# Fitting a minibinder to the strands of FabZ

A phenylalanine on one of the target's strands is the landmark of this site, with side chains from two binder helices gathered around it. The target is the 3-hydroxyacyl-[acyl-carrier-protein] dehydratase FabZ from Burkholderiales, and the binder is a three-helix protein of 77 residues. All structures and binding outcomes here are computed predictions, not measurements.

Target sequence: MNTVTQQEIDVAGICRRLPHRYPFLMIDRVLRHGDGEAVAVKSVSANEWYFQGHFPGHPVLPGVLIGEAMAQTSAFVGDDAGDGMGRAYLVSIHLQLKAPVVPGDQLELSARCIKRFGAMMRISARAEVRGEVVATADLTVASEPA

Starting binder: SPNYERFRRLAERQFERIRREVEREGRITPNVRRQIQQGLDLFVDDVKDPELRALLRELRKQLKRLLKELKEMTGEN

The predicted pose of the binder on its target:
């Protein structure tokens, strides 16, 4: 019981580690993290702000926001003795979009650190809905101490 | 690009930390060897953006020069 809680992080815990807030905080919960890997989830609600404009009558999650959710997930791949509000920077992202994501979907986002040097990492990321891959990405990220 | 300049600055800070560790220890420690290999692996120019590719190539060259300097400083091969 006590050892399980360090593997899941609720939104309050996410906000202690990430500076992102509504409406740009994309991930709702971290299911697993550390040891070079992280898995997070995002519920895609019909109530989300971007559906007003993307697109009227045809709601679809903007692909670039899937990329953003992947980047936020990648902040949890390290064992990160993070001093809370660490500053992670997305240096580059190569994103492949494979299927649309719509209201009612739940995104499962996974990130794995494939290369690391100091505060810099290359991340392999994917997003899934019901076990099917909807996006993949290769990210270069860096962090600065707070 | 400002983000690429931040990336360069972070890389250069890590190079300096490595240099200071070797100066302090008087040798290329196993930790330093691991970090240099990690940097050589990360600075592979296999990205599509030409500007980032050029930066990675430059940083890889800088890291190789650092390793050569450290070997000369310590007398190691």
């Amino acid at each position: 019981m006590n050892t399980v809680t360090q593997q899941e992080i609720d939104v309050a815990g996410i906000c202690r580690r990430l500076p992102h807030r509504y409406p740009f905080l994309m991930i709702d919960r971290v299911l697993r993290h550390g040891d070079g890997e992280a898995v997070a989830v995002k519920s895609v609600s019909a109530n989300e702000w971007y559906f007003q404009g993307h697109f009227p009558g045809h709601p679809v999650l903007p692909g670039v926001l899937i990329g953003e959710a992947m980047a936020q997930t990648s902040a949890f791949v390290g064992d990160d003795a993070g001093d809370g509000m660490g500053r992670a920077y997305l240096v580059s992202i190569h994103l492949q979009l494979k299927a649309p994501v719509v209201p009612g979907d739940q995104l499962e986002l996974s990130a794995r650190c494939i290369k690391r040097f100091g505060a810099m990492m290359r991340i392999s990321a994917r997003a899934e809905v019901r076990g099917e891959v909807v996006a993949t990405a290769d990210l270069t990220v860096a962090s600065e101490p707070a | 690009s400002p983000n690429y300049e931040r990336f360069r600055r972070l890389a250069e800070r890590q190079f300096e930390r490595i240099r200071r560790e070797v100066e302090r220890e008087g040798r290329i420690t196993p930790n330093v060897r691991r970090q240099i290999q990690q940097g050589l692996d990360l600075f592979v120019d296999d990205v599509k953006d030409p500007e980032l590719r050029a930066l990675l190539r430059e940083l890889r060259k800088q890291l190789k020069r650092l390793l050569k300097e450290l070997k000369e400083m310590t007398g190691e091969n």

The landmark is target Phe117. Nearby, target Val91, Met120 and Thr140 offer a largely nonpolar surface, while Lys115 and Arg122 supply positive charge. Each variant is compared with the baseline, the best design up to that point, and every replacement is in the binder.

## Helix 2 and the loop beside target Arg122

Replacing Leu42 with Phe is predicted to stabilize the complex. Both side chains lie against target Lys115, Arg116, Phe117, Met120, Met121 and Arg122, but with Phe in place, binder residues 42 and 44 each gain a backbone hydrogen bond to Arg122. The broader ring may seat the end of helix 2 so that its main chain meets the target better. This variant becomes the baseline.

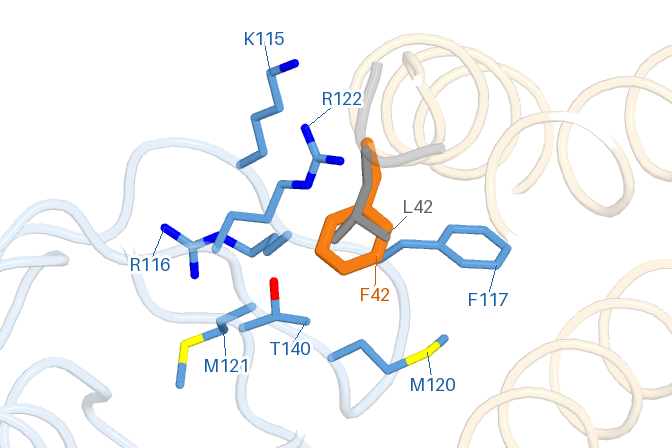
Leu42 to Phe, with the old side chain in gray, the new one in orange and target residues, including Phe117, Met120 and Arg122, in blue. Here and below, any dashes link polar atoms that lie close in one sampled model; the description keeps to bonds found in a majority of the models.

Val44 to Pro is predicted to destabilize the complex severely. The backbone hydrogen bond to target Arg122 disappears, and the proline only grazes that residue and Lys115. Binder Asp46 also loses a salt bridge to target Lys115, and binder Asn3 a hydrogen bond to the backbone of target Leu90. Proline has no amide hydrogen and restricts the main chain, either of which could explain the damage. Val44 stays.

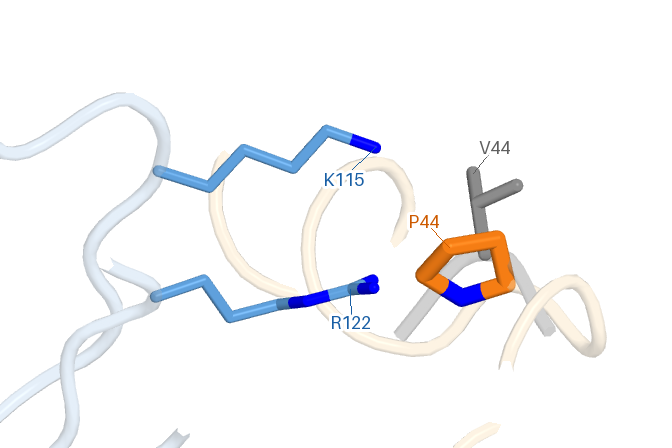
Val44 to Pro, beside target Lys115 and Arg122.

## Helix 3 and the contacts around target Phe117

With Lys71 to Ile, predicted stability is essentially unchanged. Neither side chain at this helix 3 position makes lasting contact with the target, and the replacement is not kept.

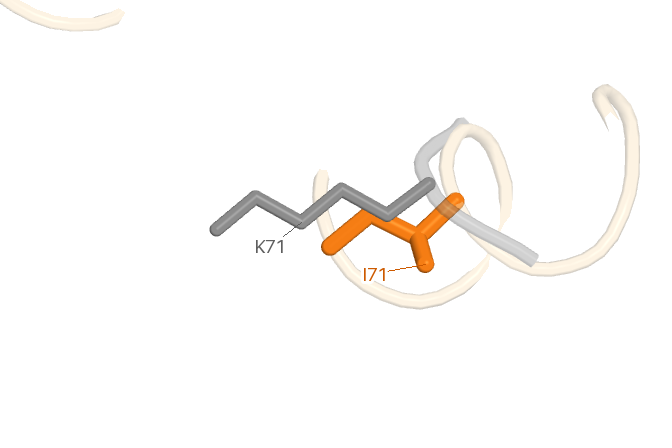
Lys71 to Ile, with no target residue near enough to show.

Changing Ile18 to Trp in helix 1 is predicted to destabilize the complex greatly. Trp still touches target Phe117, as Ile does, but binder Ala11 comes away from target Met120 and binder Gln14 from target Gly118. The bulky indole probably props the helix off the surface, so the baseline keeps Ile.

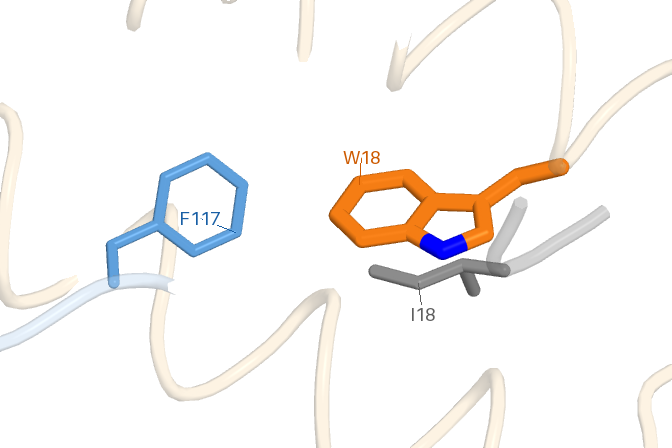
Ile18 to Trp, next to target Phe117.

## The binder loop and its flanking helices

Pro2 to Glu, Lys48 to Pro and Lys64 to Glu together have no appreciable predicted effect on the complex. Positions 2 and 64 have no steady target partner before or after, and Pro48 rests on target His94 as the lysine does. That contact apparently needs no positive charge. The baseline stands.

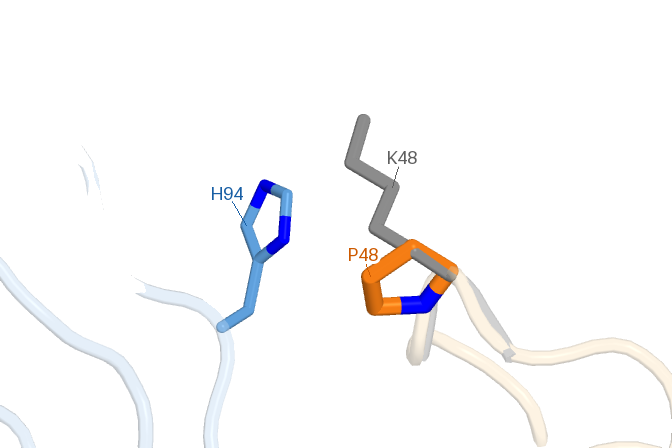
Lys48 to Pro, against target His94.

A variant combining Arg6 to Leu, Asp46 to Val and Lys48 to Thr is predicted to destabilize the complex. Leu6 keeps the contact with target Tyr89 but cannot form arginine's salt bridge to Glu144. Val46 gives up the salt bridges to target Lys115 and Arg122, Thr48 leaves target His94, and binder Val44 loses its backbone bond to Arg122. Removing a carboxylate from between two basic residues is a plausible cause, though the three effects cannot be separated. None is kept.

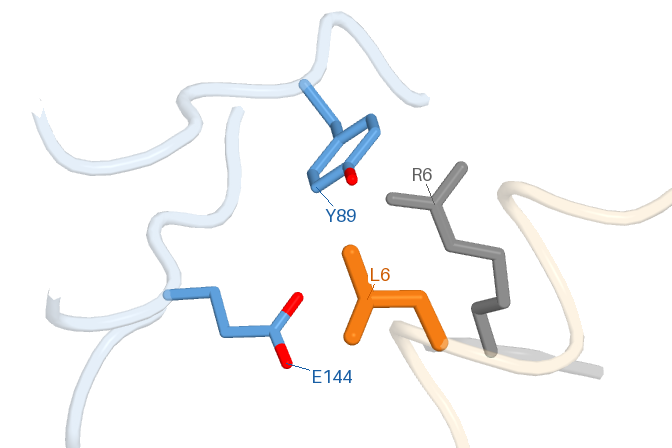
Arg6 to Leu, near target Tyr89 and Glu144.

Strong destabilization is predicted for Phe7 to Tyr, Ile18 to Val and Phe42 to Asp in combination. This variant cannot be placed reliably on the target, so its contacts are unknown. In the baseline, Phe7 covers target Val91, Met120 and Thr140, while Ile18 and Phe42 both meet target Phe117. Burying a charge where the Phe42 ring sits looks the most costly, but that is a chemical inference. The variant is dropped.

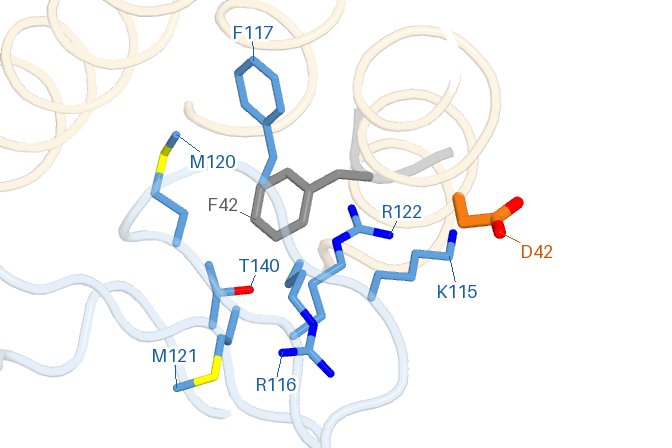
Phe42 to Asp, with the variant overlaid on the earlier design's pose, among target residues including Phe117, Met120 and Arg122.

Val44 to Glu, Asp45 to Pro, Lys48 to Pro and Glu51 to Ala are jointly predicted to stabilize the complex. The contacts do not show why: residue 44 keeps its backbone bond to target Arg122, residue 48 stays on target His94, and residues 45 and 51 still lack a steady partner. The prolines might stiffen the loop, and Glu44 might suit the positive charge nearby. All four enter the baseline.

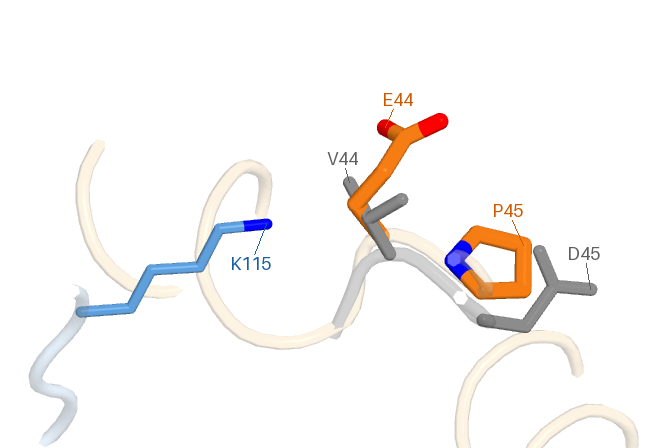
Val44 to Glu and Asp45 to Pro, near target Lys115.

## Beside target Arg116, Tyr89 and Glu144

Gln38 to Glu is predicted to leave the complex about as stable as before. Either residue at this helix 2 position only brushes target Arg116 and Phe117, and the new charge forms no salt bridge. Gln38 remains.

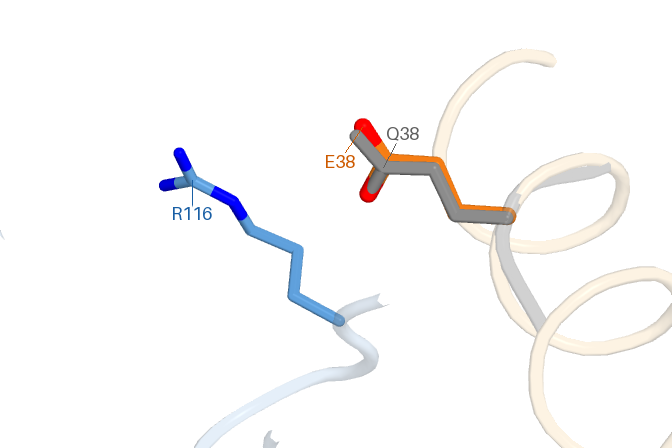
Gln38 to Glu, beside target Arg116.

For Arg6 to Met, the prediction is again neutral. Met lies against target Tyr89 and Glu144, replacing the salt bridge to the latter with simple packing. That bridge therefore seems dispensable, which points toward the loop replacements as the trouble in the earlier Leu6 variant. The baseline retains Arg6.

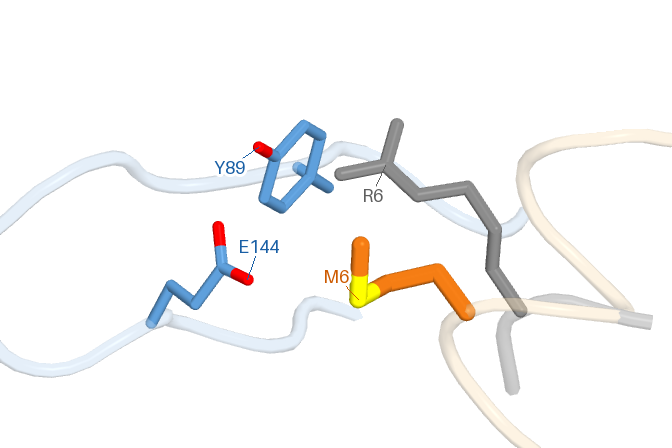
Arg6 to Met, with target Tyr89 and Glu144.

Combining Arg6 to Ile, Leu10 to Gly and Glu44 to Gln makes little difference to predicted stability. Ile6 touches target Tyr89 and Glu144, while Gly10 loses leucine's contacts with both and just skims target Met120. Binder Arg9 gains a salt bridge to Glu144, and binder Arg13 a hydrogen bond to the backbone of target Ser143, perhaps offsetting the loss. Gln44 preserves the backbone bond to target Arg122. These replacements are not carried forward.

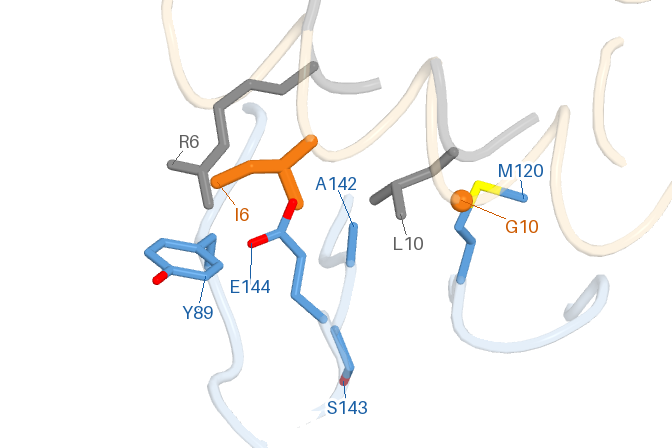
Arg6 to Ile and Leu10 to Gly, facing target residues including Tyr89, Met120, Ser143 and Glu144.

## Around target Met120 and Lys115

The set of Phe7 to Tyr, Gln14 to Glu, Asp41 to Glu and Glu44 to Asp is predicted to destabilize the complex. Tyr7 keeps the old ring's partners, and Glu41 holds its backbone bond to target Lys115 but no longer packs there. Glu14 gains a hydrogen bond to the backbone of target Ala119, and binder Leu10 takes over from Ala11 on target Met120. Asp44 forms a salt bridge to target Lys115, while binder Asp46 loses its bridges to both Lys115 and Arg122. The two aspartates may compete, though no single replacement can be blamed. The baseline is unchanged.

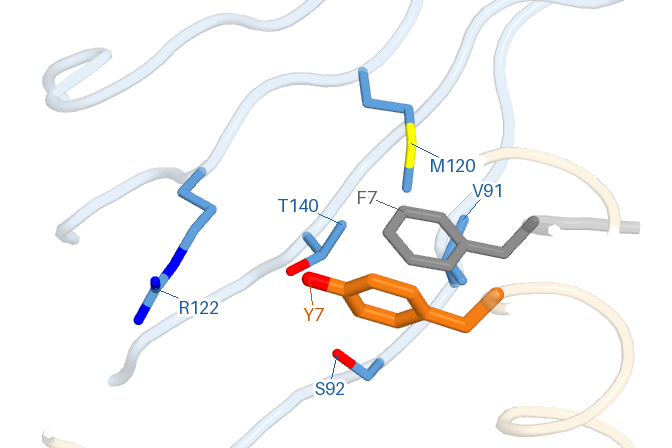
Phe7 to Tyr, by target residues including Val91, Met120 and Thr140.

Destabilization is also predicted for Arg6 to Tyr, Phe42 to Tyr, Glu44 to Arg and Pro48 to His. The contacts offer little explanation. Tyr6 trades the salt bridge with target Glu144 for a hydrogen bond and packing, the other three positions keep their partners, and binder Leu10 gains target Met120. Arg44 may be repelled by target Lys115 and Arg122, or the Tyr42 hydroxyl may fit poorly. The variant is set aside.

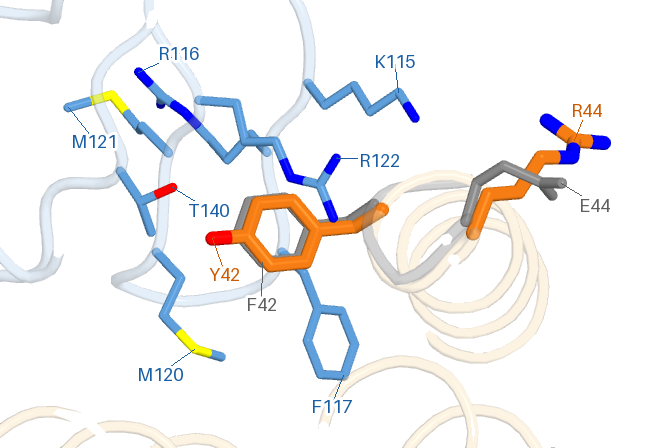
Phe42 to Tyr and Glu44 to Arg, near target residues including Lys115, Phe117 and Arg122.

Taken together, Gln38 to Glu, Phe42 to Tyr, Pro48 to Ser and Leu52 to Ile are predicted to destabilize the complex sharply. Tyr42 loses contact with target Arg122, and the backbone bonds from binder residues 42 and 44 both go. Ser48 leaves target His94, and Ile52 loses leucine's faint contact with target Ser92 and Thr140, although binder Leu10 again reaches Met120. Tyr42 keeps its Arg122 bond in the preceding variant, so the hydroxyl alone seems an incomplete explanation, and a loop loosened from His94 may contribute. Nothing is kept.

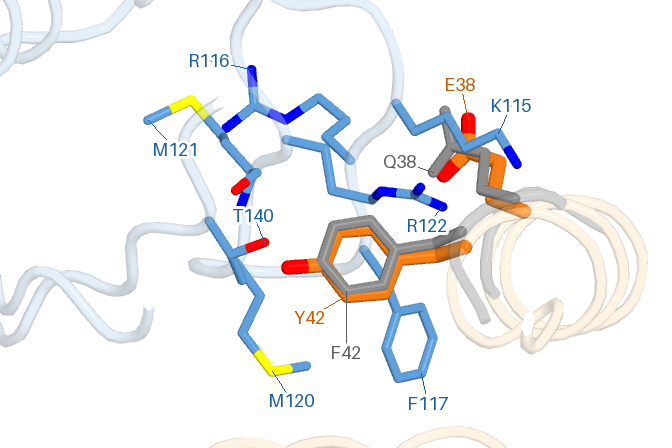
Phe42 to Tyr and Gln38 to Glu, with target residues including Arg116, Phe117 and Arg122.

Asp41 to Pro is predicted neither to stabilize nor to destabilize the complex noticeably. Side-chain packing against target Lys115 is lost, but the backbone hydrogen bond to it survives. That bond presumably uses the binder's carbonyl oxygen, which proline retains, and this would explain the contrast with position 44. Asp41 stays.

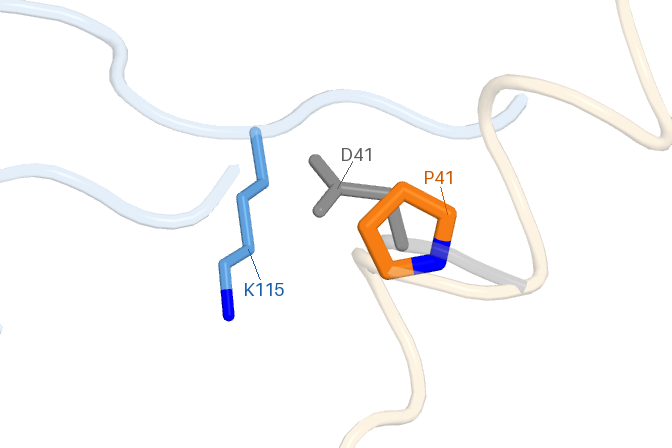
Asp41 to Pro, beside target Lys115.

The combination of Arg17 to Ala, Asn31 to Asp and Gln35 to Arg is predicted to stabilize the complex. Positions 17 and 31 have no steady target contact in either form, and residue 35 remains at the fringe of target Phe117. The differences appear elsewhere: binder Gln14 exchanges its packing on target Gly118 for hydrogen bonds to the backbones of Phe117 and Ala119, and binder Leu10 settles on target Met120. The effect may be an indirect adjustment of helix 1, with no one replacement identifiable as the cause. All three are kept.

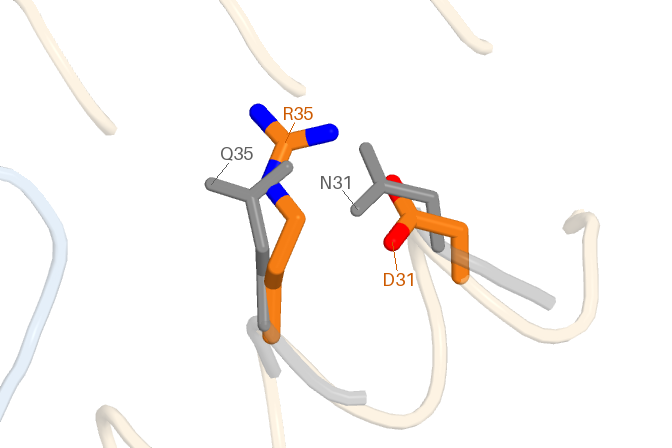
Gln35 to Arg and Asn31 to Asp, with no target residue near enough to show.

## The whole interface

This last variant is the best overall, and its complex is predicted to be far more stable than the starting one, with a confidently modelled interface. It differs from the start by carrying Ala17, Asp31, Arg35, Phe42, Glu44, Pro45, Pro48 and Ala51.

Final binder: SPNYERFRRLAERQFEAIRREVEREGRITPDVRRRIQQGLDFFEPDVPDPALRALLRELRKQLKRLLKELKEMTGEN

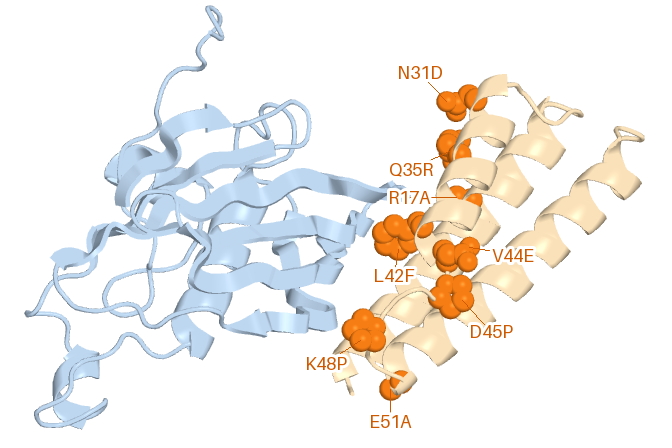
The final complex, with the target in pale blue, the binder in pale orange and side chains that differ from the start as orange spheres.

The predictions favor a hydrophobic centre around target Phe117 and Met120. Binder Phe42 has the clearest support, since it improves on Leu as a lone replacement. Phe7 covers target Val91, Met120 and Thr140, while Phe15, Ile18 and Phe43 surround Phe117 and Gln14 bonds to the adjacent target backbone. Of these, only position 18 is varied alone, and there Ile is much preferred to Trp.

In the binder loop, the predictions favor a residue 44 whose backbone can bond to target Arg122, an Asp46 that pairs with target Lys115 and Arg122, and Pro or Lys at 48 against target His94. Positions 6, 38, 41 and 71 allow some latitude. The replacements most clearly to avoid are Pro at 44 and Trp at 18. Asp or Tyr at 42, Tyr at 7, Arg or Asp at 44, Val at 46 and small polar residues at 48 also look unfavorable, though that evidence comes only from combined replacements.